# Designing a nanobody against an Amycolatopsis tail assembly chaperone

Our target is a tail assembly chaperone from Amycolatopsis.

Here is its sequence: MAQKRLELPSGGWVELKDPNFLRGKDRDALIRQLNGGKNGKIDVNDPDATMDAGLRAVKIMAGIMITAWSLPYEPDPADDGTPRSWVLPSVDYTIMDELLASDVVLIEEELKVAQRVLMPQKPSPDQHADPESPSGPESA

And here is our starting nanobody, numbered sequentially along the chain: EVQLVESGGGLVQAGGSLGLSCSASGLDFIFFSFGWYRQAPGKQREFVARITGDGTTDYADTVKGRFTISRDNAKNTVYLQMNSLKPEDTAVYYCSSERIFFPEYWGQGTLVTVSS

In silico complex, binder last:
Amino acid sequence: MAQKRLELPSGGWVELKDPNFLRGKDRDALIRQLNGGKNGKIDVNDPDATMDAGLRAVKIMAGIMITAWSLPYEPDPADDGTPRSWVLPSVDYTIMDELLASDVVLIEEELKVAQRVLMPQKPSPDQHADPESPSGPESA
Amino acid sequence: EVQLVESGGGLVQAGGSLGLSCSASGLDFIFFSFGWYRQAPGKQREFVARITGDGTTDYADTVKGRFTISRDNAKNTVYLQMNSLKPEDTAVYYCSSERIFFPEYWGQGTLVTVSS
């Protein structure tokens, strides 16, 4: 059960857990961190709150899945003089904000597999957005 | 606010070609996968094509070899080039977007009519 090494567009790499070996505790940790470590509720009808939760969830999932990486970049093509502590996102998931966007895109594609394992239910709004309903773009 | 706006639909003869566009705003375009779906009168909506943020594509069997999905990250626009059109391609075509932990976003749709 080897960890997967993902080669990044920048020339760097990350090692990812095998999603088939994720445990219930990983799901519980994800859910707990999404709620800010409490039973708080995100207003799913507020688009800004939903977007903020999505951005945070991506970084938290990266912290669950990334076990090692080549960072810091050598050389860093986006170096703007900002001091960075290149800890793994399992220590501080906000480090993901410092990665090159093209690297994050590829990492996120791999995280979709883990999301399907940890949170497999995805409702289909077009199934519930019956053609008789006048709301929503799919129901048009 | 996220908006997906399709354009390029219209009337075209069988065997012809048509290009659709989907302009996306209010989202960080490169992180989203995009798809085209279509719904013919009296039928369920069906998958047509999808393109990931890294450019990987996938197609429904019924359109493989005739349709090409592409994206222009500088213009925040997704395209569907439709060639060798058939009357059964007549449908409302919808653009959709997807990202891990984000809601699916949908456009209003654009009508394509293929006449014989």

Every structure and every effect on binding here is computed rather than measured.

## 1. S33D

We begin in CDR1 with S33D, which, according to the prediction, makes the binder worse at holding the target. Our Ser33 hydrogen-bonds to the target's Glu109 and Lys112. Aspartate forms a salt bridge with that lysine, but also sits near the glutamate. The pose shifts, our Asp54 ends up near Glu109 too, and our Arg45 loses its salt bridge to target Asp126. Crowded negative charges may outweigh the new attraction, so the starting design remains the parent sequence.

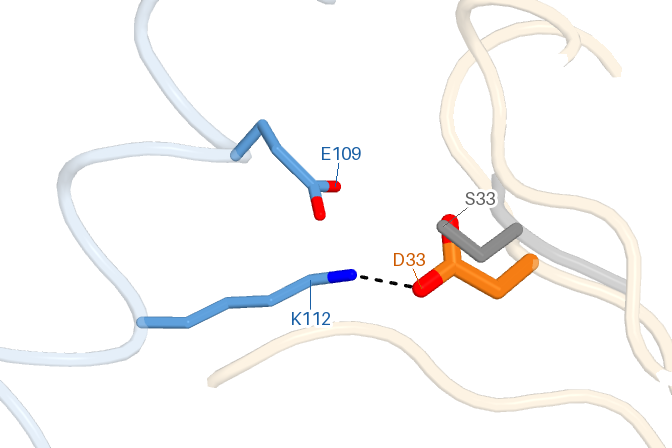
S33D beside target Glu109 and Lys112, with the old side chain gray, the new one orange and target residues blue. Each close-up shows one of several predicted models, with close polar atoms joined by dashes; the discussion ignores those that don't recur across predictions.

## 2. D54P

For D54P, in CDR2, the predicted effect is an increase in binding. Our Asp54 only grazes the target's Val105 and Leu106, whereas proline rests against both, and against Glu109. A nonpolar ring plausibly suits this greasy patch better than an acid beside another acid. Our Ser33 loses its bond to Glu109, and our Arg45 leaves target Asp126, but the trade appears worthwhile. D54P joins the parent sequence.

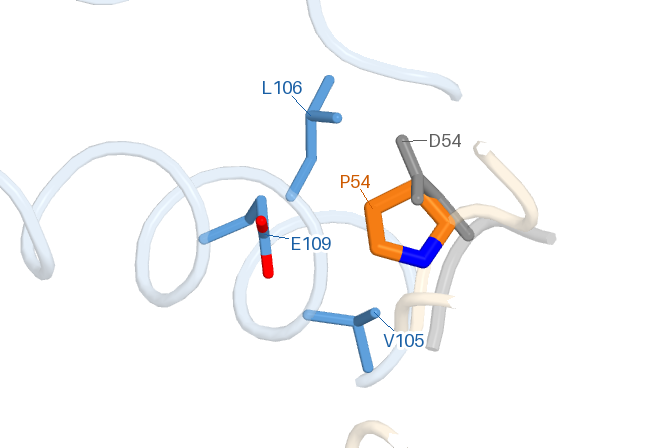
D54P with target Val105, Leu106 and Glu109.

## 3. E104Q

Swapped into the parent sequence, the CDR3 change E104Q leaves predicted binding about the same. Our Glu104 has no lasting partner on the target, and glutamine merely brushes target Pro125. The pose moves, bringing our Ile100 against target Val58. The charge at this peripheral position seems to matter little, and we keep glutamate.

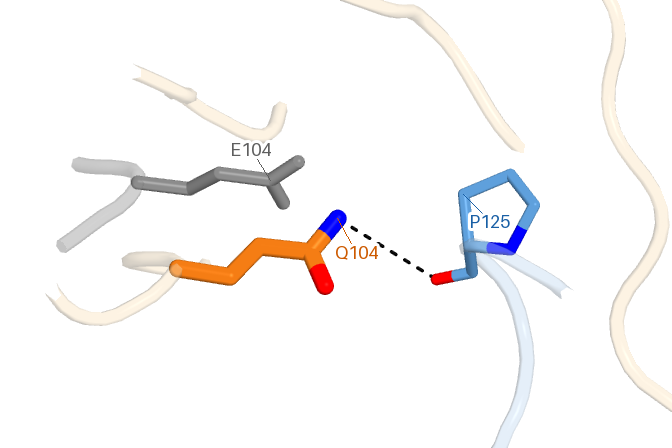
E104Q near target Pro125.

## 4. F102L

F102L, also in CDR3, likely makes the binder neither tighter nor looser than the parent sequence. Our Phe102 lies across the target's Met51, Gly54 and Leu55. Leucine retains the first two contacts, while our Ile100 picks up target Val58. A smaller hydrophobic side chain appears adequate here, but with nothing gained, phenylalanine stays.

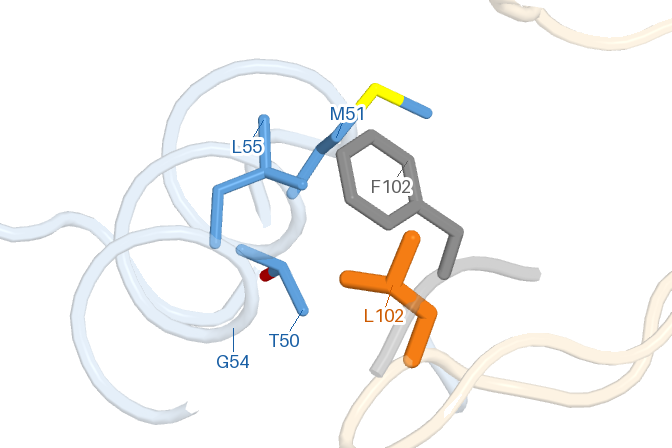
F102L with target Thr50, Met51, Gly54 and Leu55.

## 5. I100G

If we make I100G in CDR3, binding is expected to be severely compromised. Our Ile100 sits against Leu111, Lys112 and Gln115 on a target helix. With glycine, the binder cannot be placed reliably, so we have no new contacts to inspect. Removing the side chain presumably costs packing and loosens the loop. We keep isoleucine.

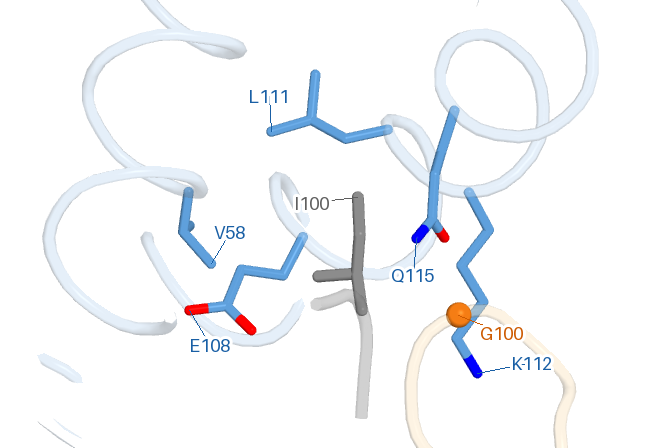
I100G laid onto the parent's pose, with target Leu111, Lys112 and Gln115 among the residues drawn.

## 6. F101W

Next door, F101W is predicted to make the binder far worse at holding the target. Our Phe101 touches the target's Ala57, Val58 and Met61, and reaches Gln115 as well. Tryptophan yields no trustworthy arrangement of the complex. Its larger double ring may simply not fit between these helical stretches, and we leave the parent sequence alone.

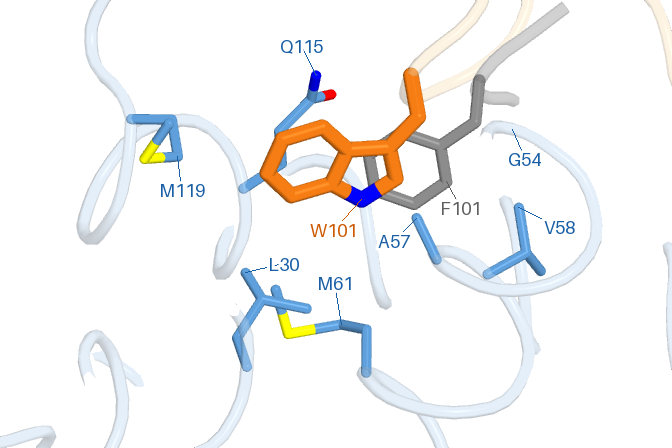
F101W amid target residues including Ala57, Val58, Met61 and Gln115.

## 7. R99M

For R99M, still in CDR3, the computed effect is a large decrease in binding. Our Arg99 makes a salt bridge with the target's Glu108. Methionine is also long and flexible, but it has no charge to offer, and the variant's position on the target becomes uncertain. That suggests the charge pair is an anchor. Arginine stays.

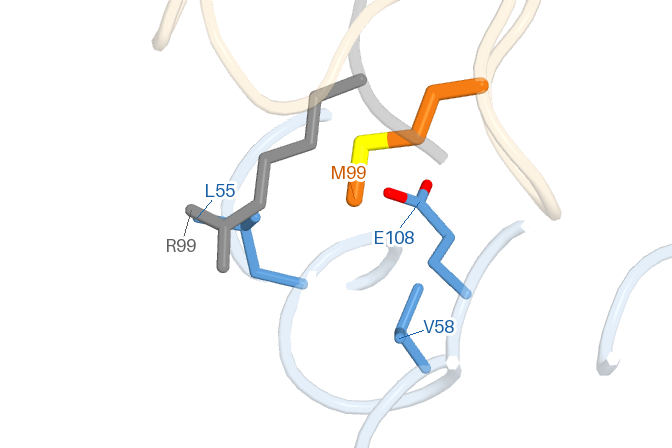
R99M with target Leu55, Val58 and Glu108.

## 8. F102Y

Introduced into the parent sequence, F102Y impairs predicted binding. The pose shifts, yet tyrosine meets the same target residues as our Phe102: Met51, Gly54 and Leu55. So the contacts alone do not explain the loss. Since leucine is tolerated, we might suspect that this nonpolar surface accommodates a hydroxyl group poorly. We retain phenylalanine.

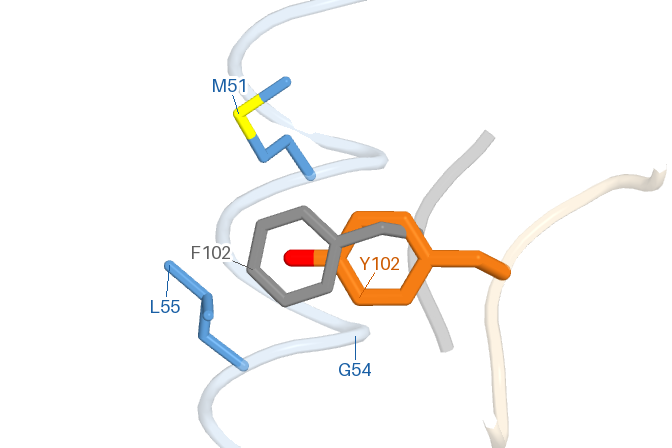
F102Y against target Met51, Gly54 and Leu55.

## 9. I100V

I100V likely gives us a looser binder than the parent sequence. Valine still reaches the target's Lys112 and Gln115 but, being one carbon smaller, loses Leu111. Our Ser33 regains its hydrogen bond to target Glu109, apparently without making up the difference. Taken with the glycine variant, this suggests that position 100 needs isoleucine's reach, and we keep it.

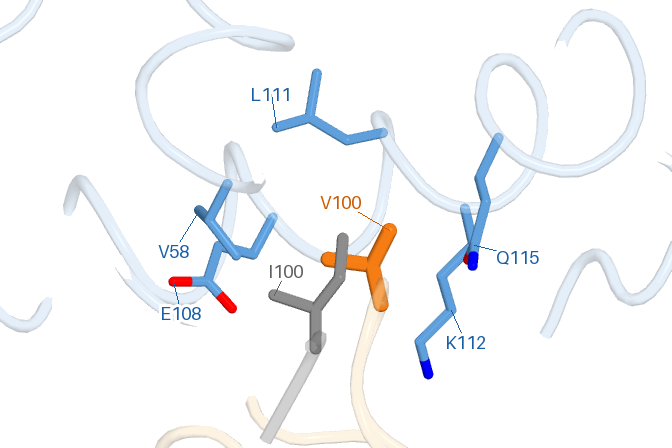
I100V with target Val58, Glu108, Leu111, Lys112 and Gln115.

## 10. I100P

With I100P at the same position, binding would probably be greatly weakened. No dependable pose emerges for this variant. Proline is nonpolar, but its ring curls back onto the backbone, so it may both distort CDR3 and fall short of the target's Leu111, Lys112 and Gln115, which isoleucine reaches. We set this change aside.

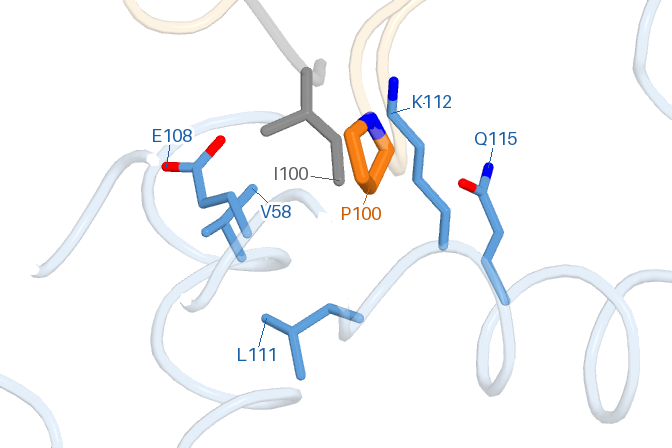
I100P among target Val58, Glu108, Leu111, Lys112 and Gln115.

## 11. F31S

Back in CDR1, the prediction is that F31S leaves the binder much less able to hold the target. Our Phe31 covers the target's Ala101, Val104 and Val105, a hydrophobic patch on a helix. The serine variant cannot be positioned with confidence. A small polar group is presumably a poor substitute for the ring on that surface, so Phe31 remains.

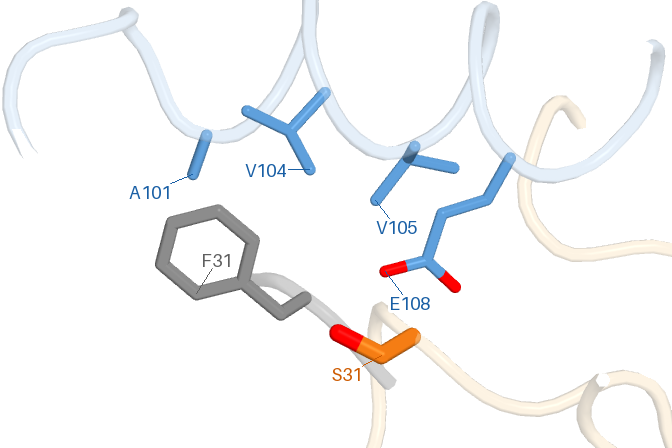
F31S with target Ala101, Val104, Val105 and Glu108.

## 12. G53A

For G53A, in CDR2, modelled binding goes up. Glycine and alanine both make only glancing contact with the target's Val105 and Glu109, so the local contacts offer little explanation. The pose does shift, and our Ile100 now meets target Val58. Perhaps alanine restricts the loop to a more suitable shape. We carry G53A forward alongside D54P.

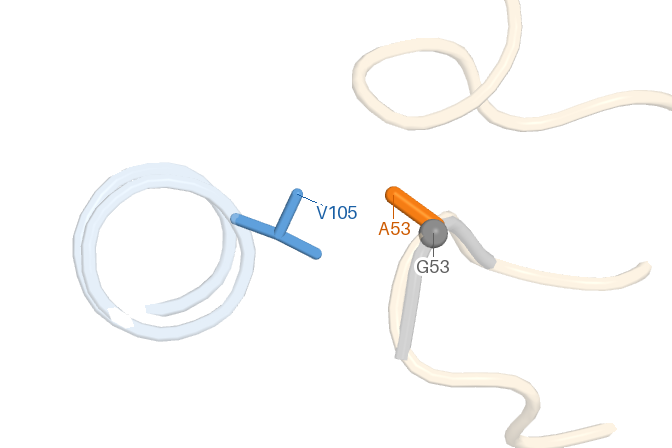
G53A near target Val105, with the old binder laid onto the new pose.

## 13. S33D

Swapped into the present parent sequence, S33D boosts predicted binding. Our Ser33's hydrogen bond to target Lys112 becomes a salt bridge. The aspartate still lies near target Glu109, and as the pose shifts, our Thr52 eases away from that glutamate.

Why does the same change now fare differently? This time, serine has no bond to Glu109 to lose, and our Asp54 is no longer there to add negative charge. That is a plausible reading, although the parent sequence contains both D54P and G53A, and we cannot separate their roles. We keep S33D.

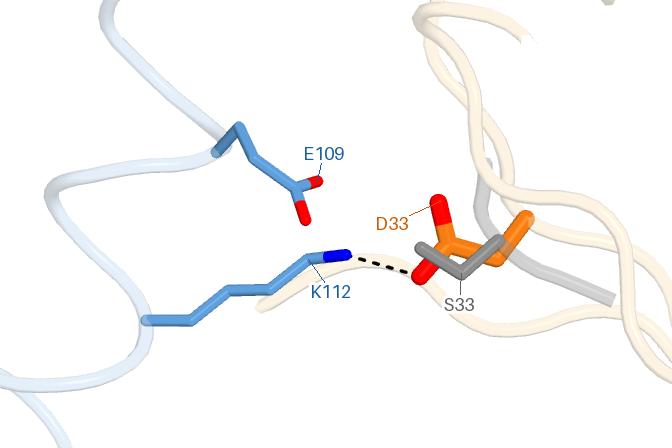
S33D with target Glu109 and Lys112.

## 14. F101I

F101I, in CDR3, is expected to make a looser binder. In the parent sequence, our Phe101 contacts the target's Ala57, Val58, Met61, Gln115 and Met119. Isoleucine keeps all but Met61, in a shifted pose where our Ile100 gains target Glu108. Recall that tryptophan also fares poorly: this site seems to favor phenylalanine's particular size and shape, and phenylalanine stays.

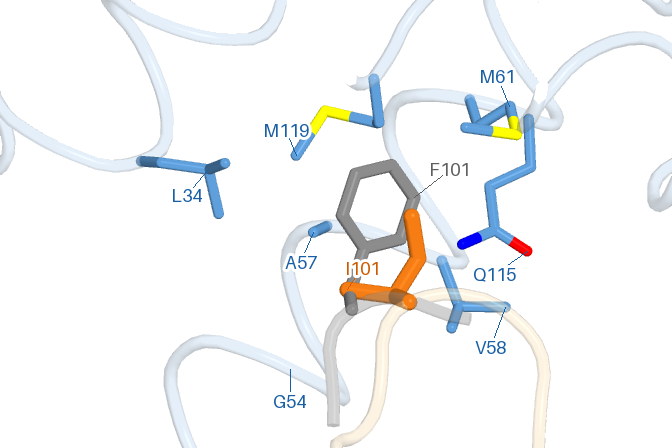
F101I amid target residues including Ala57, Val58, Met61, Gln115 and Met119.

## 15. A53G

If we make A53G, restoring the original CDR2 residue, binding is probably compromised. Either residue only skims the target's Val105, so again direct contacts tell us little, though the pose moves. The comparison supports a contribution from alanine even with our Asp33 present, possibly through loop shape. We retain Ala53.

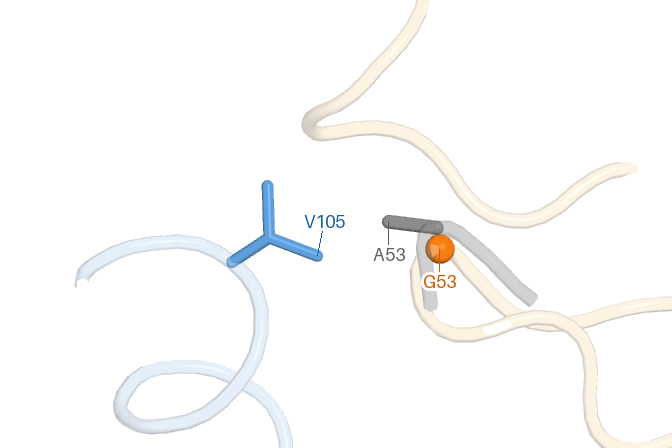
A53G beside target Val105.

## 16. T52I

According to the prediction, T52I in CDR2 makes the binder far worse at holding the target. Our Thr52 has only light contact with the target's Glu109 and Lys112, and the isoleucine variant has no reliable placement. Such slight contacts do not explain so large a loss. Threonine's hydroxyl may support the loop, or a bulkier nonpolar group may sit badly beside those charges. Threonine stays.

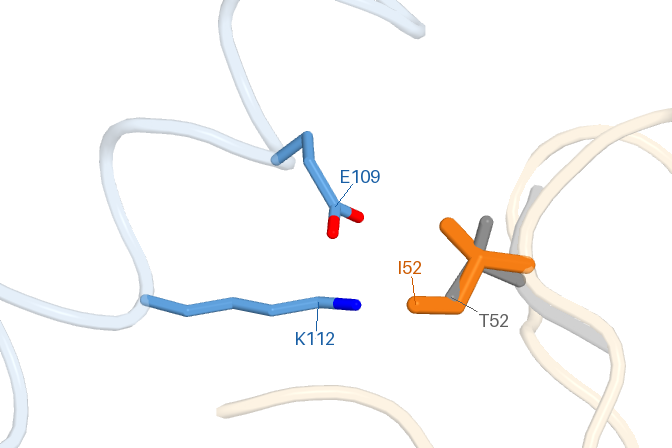
T52I laid onto the parent's pose, with target Glu109 and Lys112.

## What this target wants from a binder

Our best design combines S33D, G53A and D54P. Its predicted binding is far better than that of the start, and its modelled interface carries moderate confidence.

Here is its sequence: EVQLVESGGGLVQAGGSLGLSCSASGLDFIFFDFGWYRQAPGKQREFVARITAPGTTDYADTVKGRFTISRDNAKNTVYLQMNSLKPEDTAVYYCSSERIFFPEYWGQGTLVTVSS

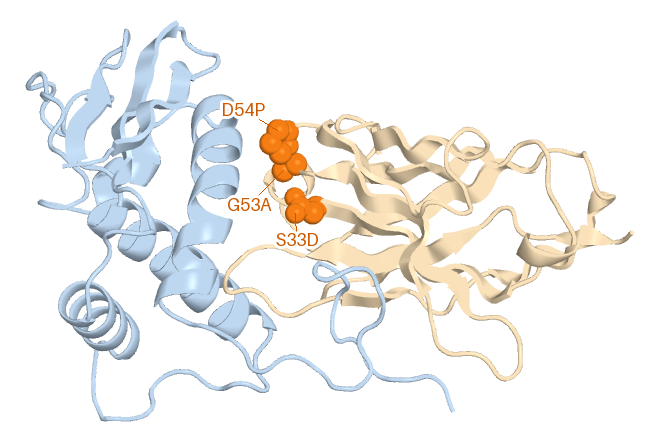
The whole final complex, with the target pale blue, the binder pale orange and the side chains changed by S33D, G53A and D54P as orange spheres.

The predictions favor well-fitted hydrophobic side chains against the target's helices. Our Phe31 covers target Ala101, Val104 and Val105. Our Ile100 reaches target Val58, Leu111 and Lys112, and our Phe101 spans from target Met61 to Gln115. Binder position 102, over target Met51 and Gly54, accepts phenylalanine or leucine.

They also favor two charge pairs, our Arg99 with target Glu108 and our Asp33 with target Lys112. In these variants, the aspartate helps only once CDR2 carries Ala53 and Pro54, with the proline resting on target Val105 and Leu106.

On the binder, the predictions argue against serine at 31, isoleucine at 52, glycine at 53, methionine at 99, smaller residues at 100, tryptophan or isoleucine at 101, and tyrosine at 102. And they disfavor acids at both 33 and 54, where the two would crowd the target's Glu109.